Mutating a minibinder against a YbaB/EbfC family protein

The target was a nucleoid-associated protein of the YbaB/EbfC family, from Streptosporangiaceae. Its site was mostly helical, with hydrophobic and charged side chains drawn from both ends of the chain.

Target sequence: MPFDPAKIDLADLDRIRDEAQQTMRRLSGAEGELSSVQGVGSGASGLITVLTDGAGRVTKIDLNPRVTRLDSPTLAEELLRAIGTAQDEAARRTQELLENALGGQLPQQMFDPDRIEALLAESDASFAAFINEKTRRMGIDGGR

Starting binder sequence: RRRLSRRERREIRQMYAAIEAQFLRYAPLAEILRLLGSSPRADRILEKASRMARSAFREVERL

Structure prediction before any mutation:
Amino acid sequence: MPFDPAKIDLADLDRIRDEAQQTMRRLSGAEGELSSVQGVGSGASGLITVLTDGAGRVTKIDLNPRVTRLDSPTLAEELLRAIGTAQDEAARRTQELLENALGGQLPQQMFDPDRIEALLAESDASFAAFINEKTRRMGIDGGR
Amino acid sequence: RRRLSRRERREIRQMYAAIEAQFLRYAPLAEILRLLGSSPRADRILEKASRMARSAFREVERL
């Protein structure tokens, strides 16, 4: 949501505090589920299984001994496919858990680190402009 | 040091509220970044928020 510091008063601050605390409680409540997220992918008709954690880091590769029947290019292709599938599943599960925990409080795009940083940069600029203008105007008035 | 009018006191209170509100905006987003596996980003944005809050607080106190 856009941050407009010119429209904040003490009653708004209490509401903002409460909303932030509620969001933090929801995220804390989801932390256990999020830490247990895994992605699973398979390849080579089940001869290859790949596991990832919630961040998409590969944690296990399981190869049936029969994978040695595949030539190297085929094995590599199937392994890459299994990894990609596992990473996609981990990302999907993580996003679903965050969406469920927050109950629509934040837009779906806010689960992208780059978009989070972009939103904060915009909010920081608006905040800095607000403080600078207010202190400049009060300096002029005080100097009368 | 100088005496402030009612309007000036209200505007100073609004600026302090804005400082707190901006910091409160960071906390949930930093936690989301941490849960997404981006803890260095979360640390970085919280440090930036702290620096901005201190700088803004100093500016308001000069009034």
């Amino acid at each position: 949501m856009p941050f407009d510091p010119a429209k904040i008063d003490l009653a708004d601050l209490d509401r903002i505090r409460d909303e932030a605390q509620q969001t933090m409680r929801r995220l804390s409540g989801a932390e256990g589920e999020l830490s247990s997220v895994q992605g699973v992918g398979s390849g080579a008709s089940g001869l290859i299984t790949v596991l990832t954690d919630g961040a998409g880091r590969v944690t296990k590769i399981d190869l049936n001994p029969r994978v040695t029947r595949l030539d190297s290019p085929t094995l590599a292709e199937e392994l890459l496919r299994a990894i990609g599938t596992a990473q996609d599943e981990a990302a999907r599960r993580t996003q679903e858990l965050l969406e469920n925990a927050l109950g629509g409080q934040l837009p779906q795009q806010m689960f992208d680190p780059d978009r989070i940083e972009a939103l904060l940069a915009e909010s920081d600029a608006s905040f800095a402009a607000f403080i600078n203008e207010k202190t400049r105007r009060m300096g002029i008035d005080g100097g009368r | 040091r100088r005496r402030l009018s009612r309007r000036e006191r209200r505007e100073i209170r609004q600026m302090y509220a804005a400082i707190e509100a901006q910091f409160l905006r960071y906390a949930p987003l930093a936690e989301i970044l941490r849960l997404l596996g981006s803890s260095p980003r979360a640390d970085r944005i919280l440090e930036k928020a702290s620096r901005m809050a201190r700088s803004a607080f100093r500016e308001v106190e000069r009034l």

The 63-residue binder had two helices. The first ran along the site from target M138 to target L34, and the second lay beside target E117, D124 and F127. All structures and changes in binding described here came from computation, not experiment. Each mutant was made from, and compared with, the best design so far, called the incumbent. Mutations always refer to the binder.

Q14E/Y26L ranked far lower than the starting design. Binder Q14 had hydrogen-bonded to the backbone of target A6 and touched F130, while binder Y26 had rested on target L120 and hydrogen-bonded to D124. Leucine cannot make that bond, a plausible cost, but the mutant could not be placed reliably on the target.

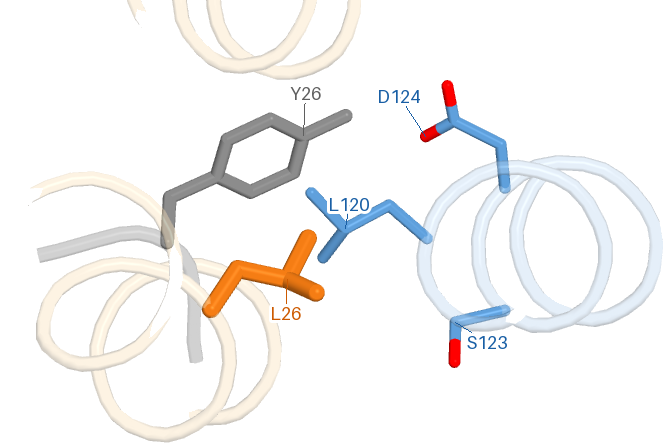
Y26L is shown near target L120, S123 and D124, with the old side chain gray, the new one orange and target residues blue. Each close-up shows one of several predicted models, with close polar atoms joined by dashes; the text follows the consensus of the predictions, so the two can differ.

L24P/R25E was a much poorer predicted binder. Binder L24 had nestled against target I16, R17 and A20, and binder R25 against target F3. No dependable complex emerged. Proline lacks the backbone hydrogen that a helix needs, so it may have distorted the first helix.

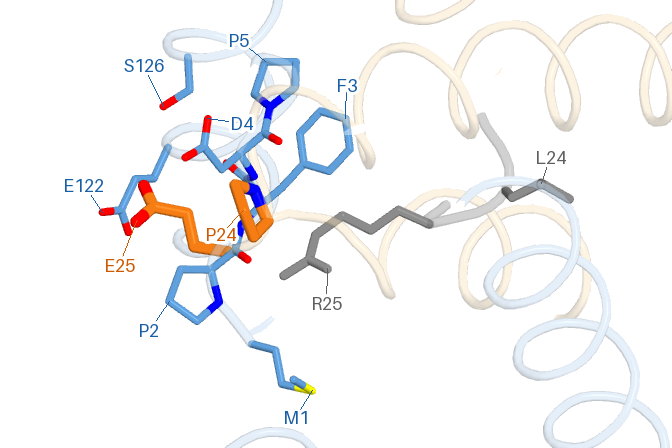
L24P and R25E are laid onto the earlier design's pose, near target F3, D4 and E122.

R2V/L33F also ranked far worse. Binder R2, in a loop, had only grazed the target, whereas L33 in the first helix had fitted against target P113 and I116. An aromatic ring may have been too bulky there, though the mutant's placement was too uncertain to tell.

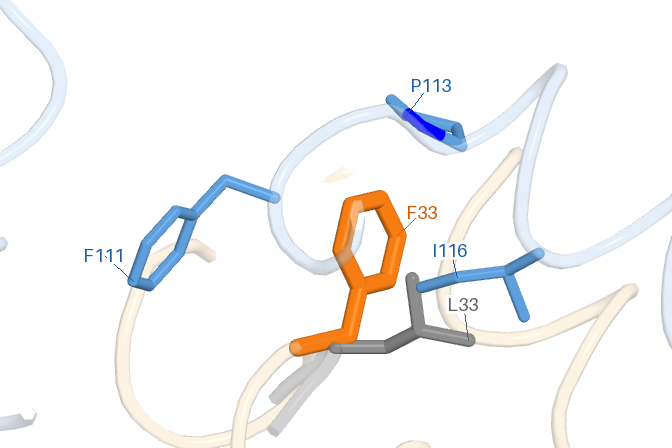
L33F is shown with target F111, P113 and I116.

E8I/K48E was greatly inferior by the score. Isoleucine at binder position 8 kept the contact with target M138. On the second helix, however, K48 had formed a salt bridge with target D124, and glutamate put like charges together instead. That repulsion seemed the likelier cause.

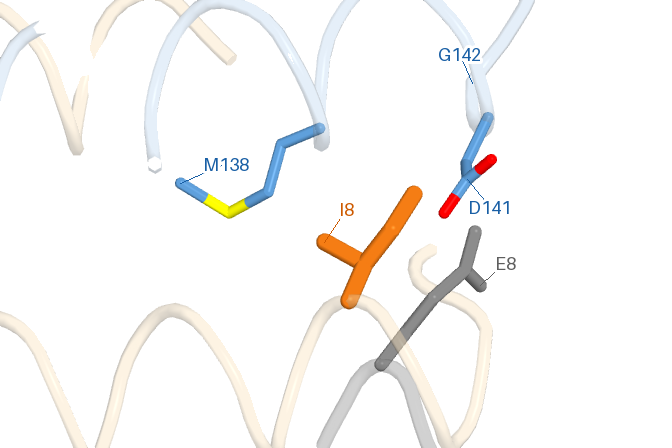
E8I is shown with target M138, D141 and G142.

M15A/E20R/E31D ranked much lower, and its bound arrangement was unresolved. Binder M15 had covered target F130, I131 and K134, binder E20 had paired with target R17, and binder E31 had lain against target M24 and L27. Alanine would remove hydrophobic bulk and arginine would confront a positive charge, so either could have hurt.

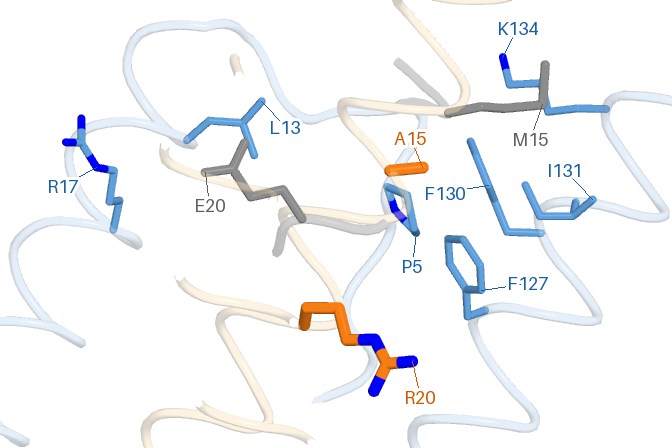
M15A and E20R appear with target L13, R17, F130, I131 and K134.

S38M/S39A ranked higher and became the incumbent. In the loop between the binder's helices, S38 had only brushed target P113, whereas the longer, nonpolar methionine settled against it. Position 39 made no lasting target contact either way, though alanine may have favored the start of the second helix.

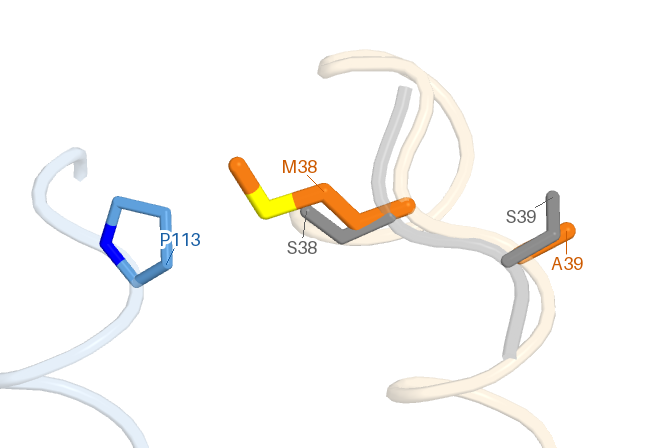
S38M and S39A are shown with target P113.

E20S/R25T/L29M was a poorer predicted binder. Serine at position 20 gave up the salt bridge to target R17, and threonine at 25 scarcely reached target F3. Methionine at 29 kept the leucine's partners and added target M1 and P2, apparently too little to compensate.

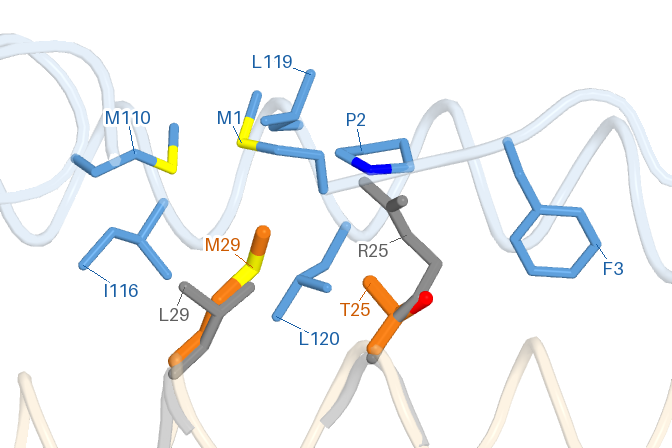
L29M and R25T appear with target M1, P2, F3, M110, I116 and L120.

E31V/M52A ranked worse. Valine preserved the contacts with target M24 and L27, but alanine on the second helix could not reach target D124 and F127 as methionine had. Uncovering that surface probably contributed.

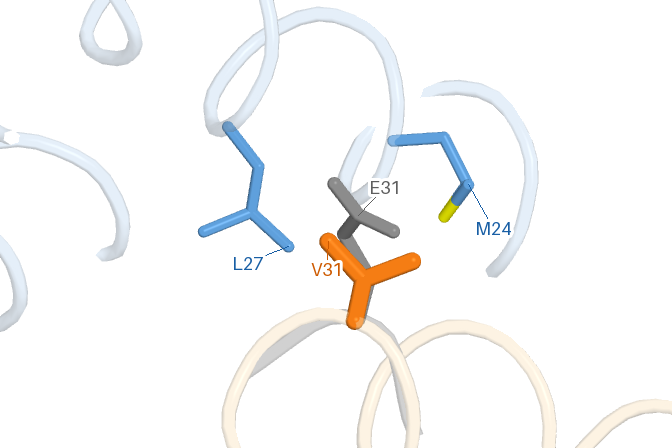
E31V is shown with target M24 and L27.

R25H/I45Y ranked about level with the incumbent and was not kept. Histidine retained target F3, added L119 and hydrogen-bonded to S123, while tyrosine spanned target E117 and L120. Binder Q22 lost its own bond to target S123, however, so gains and losses may have cancelled.

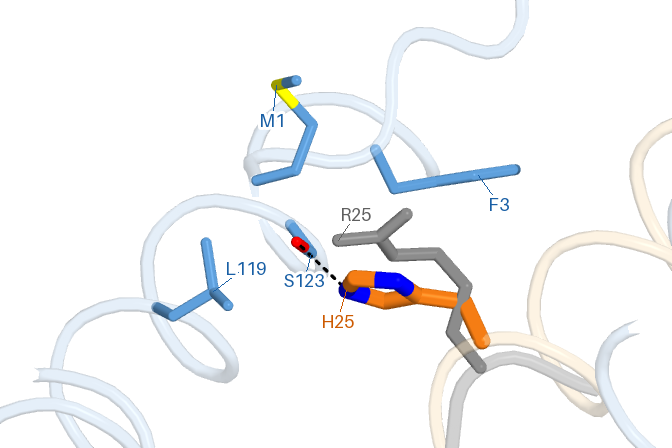
R25H is shown with target M1, F3, L119 and S123.

R25F/E47R was superior by the score, and both mutations were carried forward. Where arginine had leaned on target F3, phenylalanine also engaged target L119, L120 and S123, a largely nonpolar patch suited to a ring. Position 47 had no persistent target contact before or after. This pointed to F25, although an indirect effect of R47 remained possible.

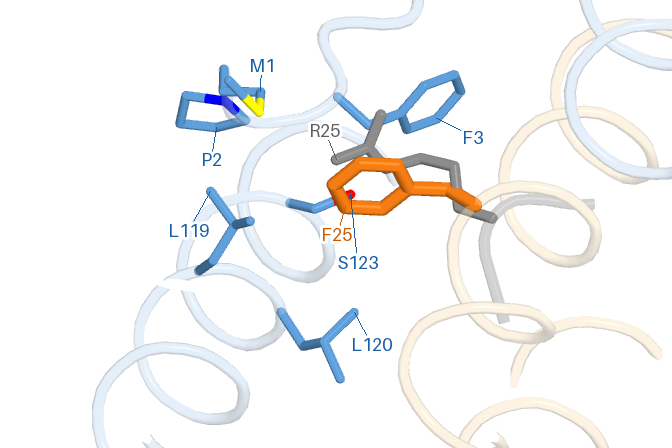
R25F is shown with target F3, L119, L120 and S123.

A21I/F25V ranked roughly the same, so the incumbent stayed. Valine gave up the ring's contacts and touched target M1 and P2, while isoleucine at 21 reached beyond target F3 to L13 and I16. Hydrophobic bulk added one helical turn away may have offset the loss.

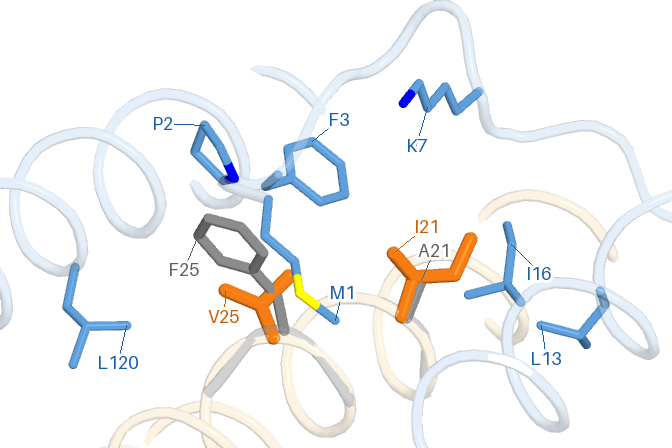
A21I and F25V appear with target M1, P2, F3, L13 and I16.

E11D/Q14D/I45L was a better predicted binder and became the incumbent. Aspartate at 11 kept the salt bridge to target K134. Aspartate at 14 lost glutamine's hydrogen bond to that lysine and only skimmed the surface, though its charge may have suited the neighborhood. Leucine at 45 touched target E117 as well as L120, and binder M15 and A17 gained contacts with target T135 and L10, respectively. No single change clearly explained the improvement.

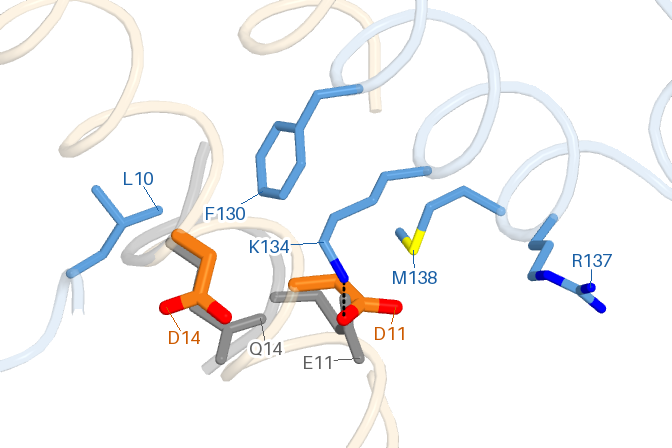
E11D and Q14D appear with target L10, F130, K134 and R137.

I32V/K48Y ranked lower. Valine kept target L27 and traded I116 for L98, L102, L106 and M110. Tyrosine hydrogen-bonded to the backbone of target L120 and D124 but sacrificed the lysine's salt bridge. Binder Q22 also lost its bond to target D124, and binder F25 left target L119 and L120, suggesting that the new ring disturbed its neighbors.

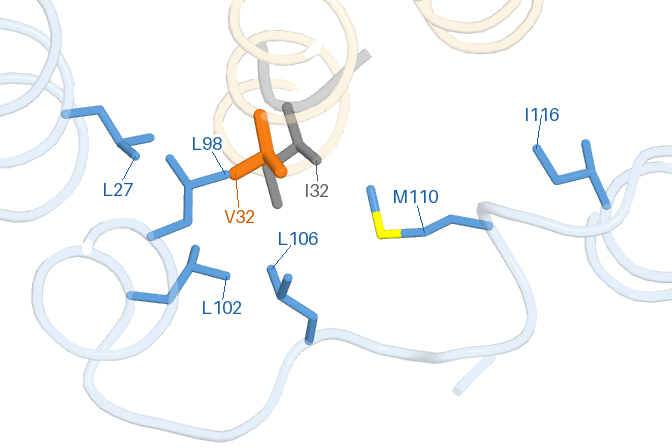
I32V is shown with target L27, L98, L102, L106, M110 and I116.

A18W/I19Y/L35M was far inferior by the score. Binder A18 had sat against target P5, F127 and F130, binder I19 against target F127, and binder L35 against target L27, E31 and L34. Large rings at 18 and 19 may have overcrowded the interface, but there was no trustworthy model of the complex to confirm it.

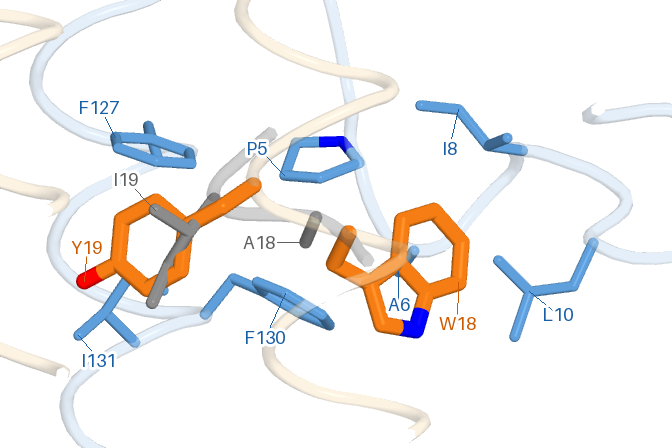
A18W and I19Y appear with target P5, F127, F130 and I131.

D11W/F25G ranked worse. Tryptophan spread over target K134, T135, M138 and I140 at the expense of the salt bridge, while glycine all but vacated the patch around target F3 and L120. Glycine also tends to destabilize helices, which may have added to the cost.

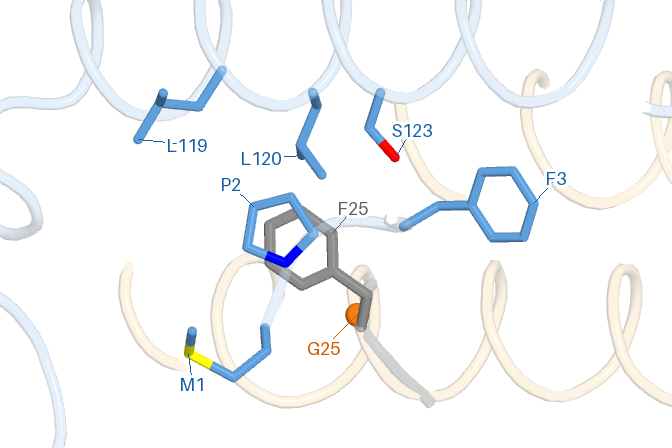
F25G is shown with target P2, F3, L119, L120 and S123.

Q22I/L24T/L36Y was a far poorer predicted binder. Isoleucine lost glutamine's hydrogen bonds to target S123 and D124, and threonine largely withdrew from target I16, R17 and A20. Tyrosine added contacts with target T94 and Q95 and a bond to the backbone of target F111, but these gains near the helix end apparently could not repay the central losses.

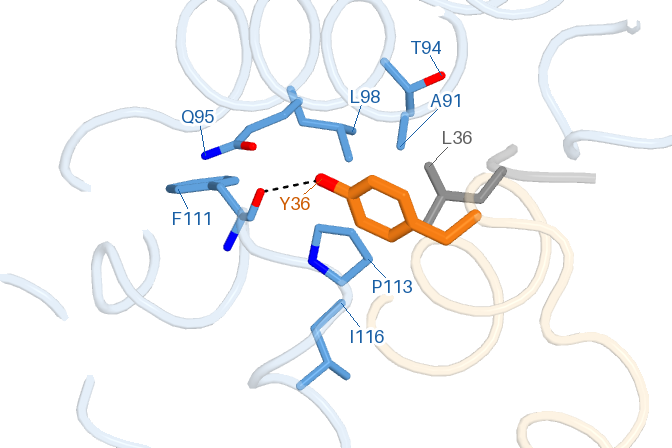
L36Y is shown with target T94, Q95, L98, F111 and P113.

The best design overall carried E11D/Q14D/R25F/S38M/S39A/I45L/E47R. It ranked far higher than the starting binder, and its interface was predicted with confidence.

Final binder sequence: RRRLSRRERRDIRDMYAAIEAQFLFYAPLAEILRLLGMAPRADRLLRKASRMARSAFREVERL

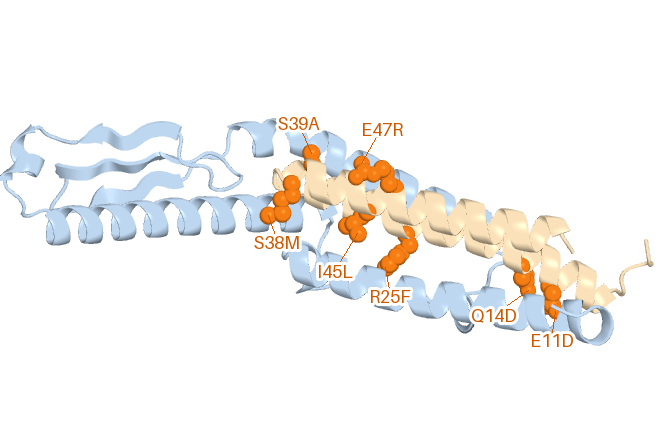
The whole final complex is shown with the target pale blue, the binder pale orange and side chains that differ from the start as orange spheres.

Because mutations always came in groups, the lessons for single positions remained inferences. The predictions favored a long hydrophobic face on the binder's first helix, including M15, I19, L24, L29, I32, L33, L35 and L36, supported by M38 against target P113 and by L45 and M52 on the second helix. They also favored nonpolar bulk near target F3, supplied by phenylalanine at 25 or, about equally, by isoleucine at 21 with valine at 25.

The favored polar residues complemented the target: acids at binder positions 11 and 20 facing target K134 and R17, hydrogen-bonding Q22 and Y26 near target D124, and a positive charge at 48 beside that same aspartate. The changes to avoid were proline or glycine within the first helix, large rings at 18, 19 or 33, smaller side chains at 15, 24 or 52, and trading salt bridges or central hydrogen bonds for extra contact elsewhere.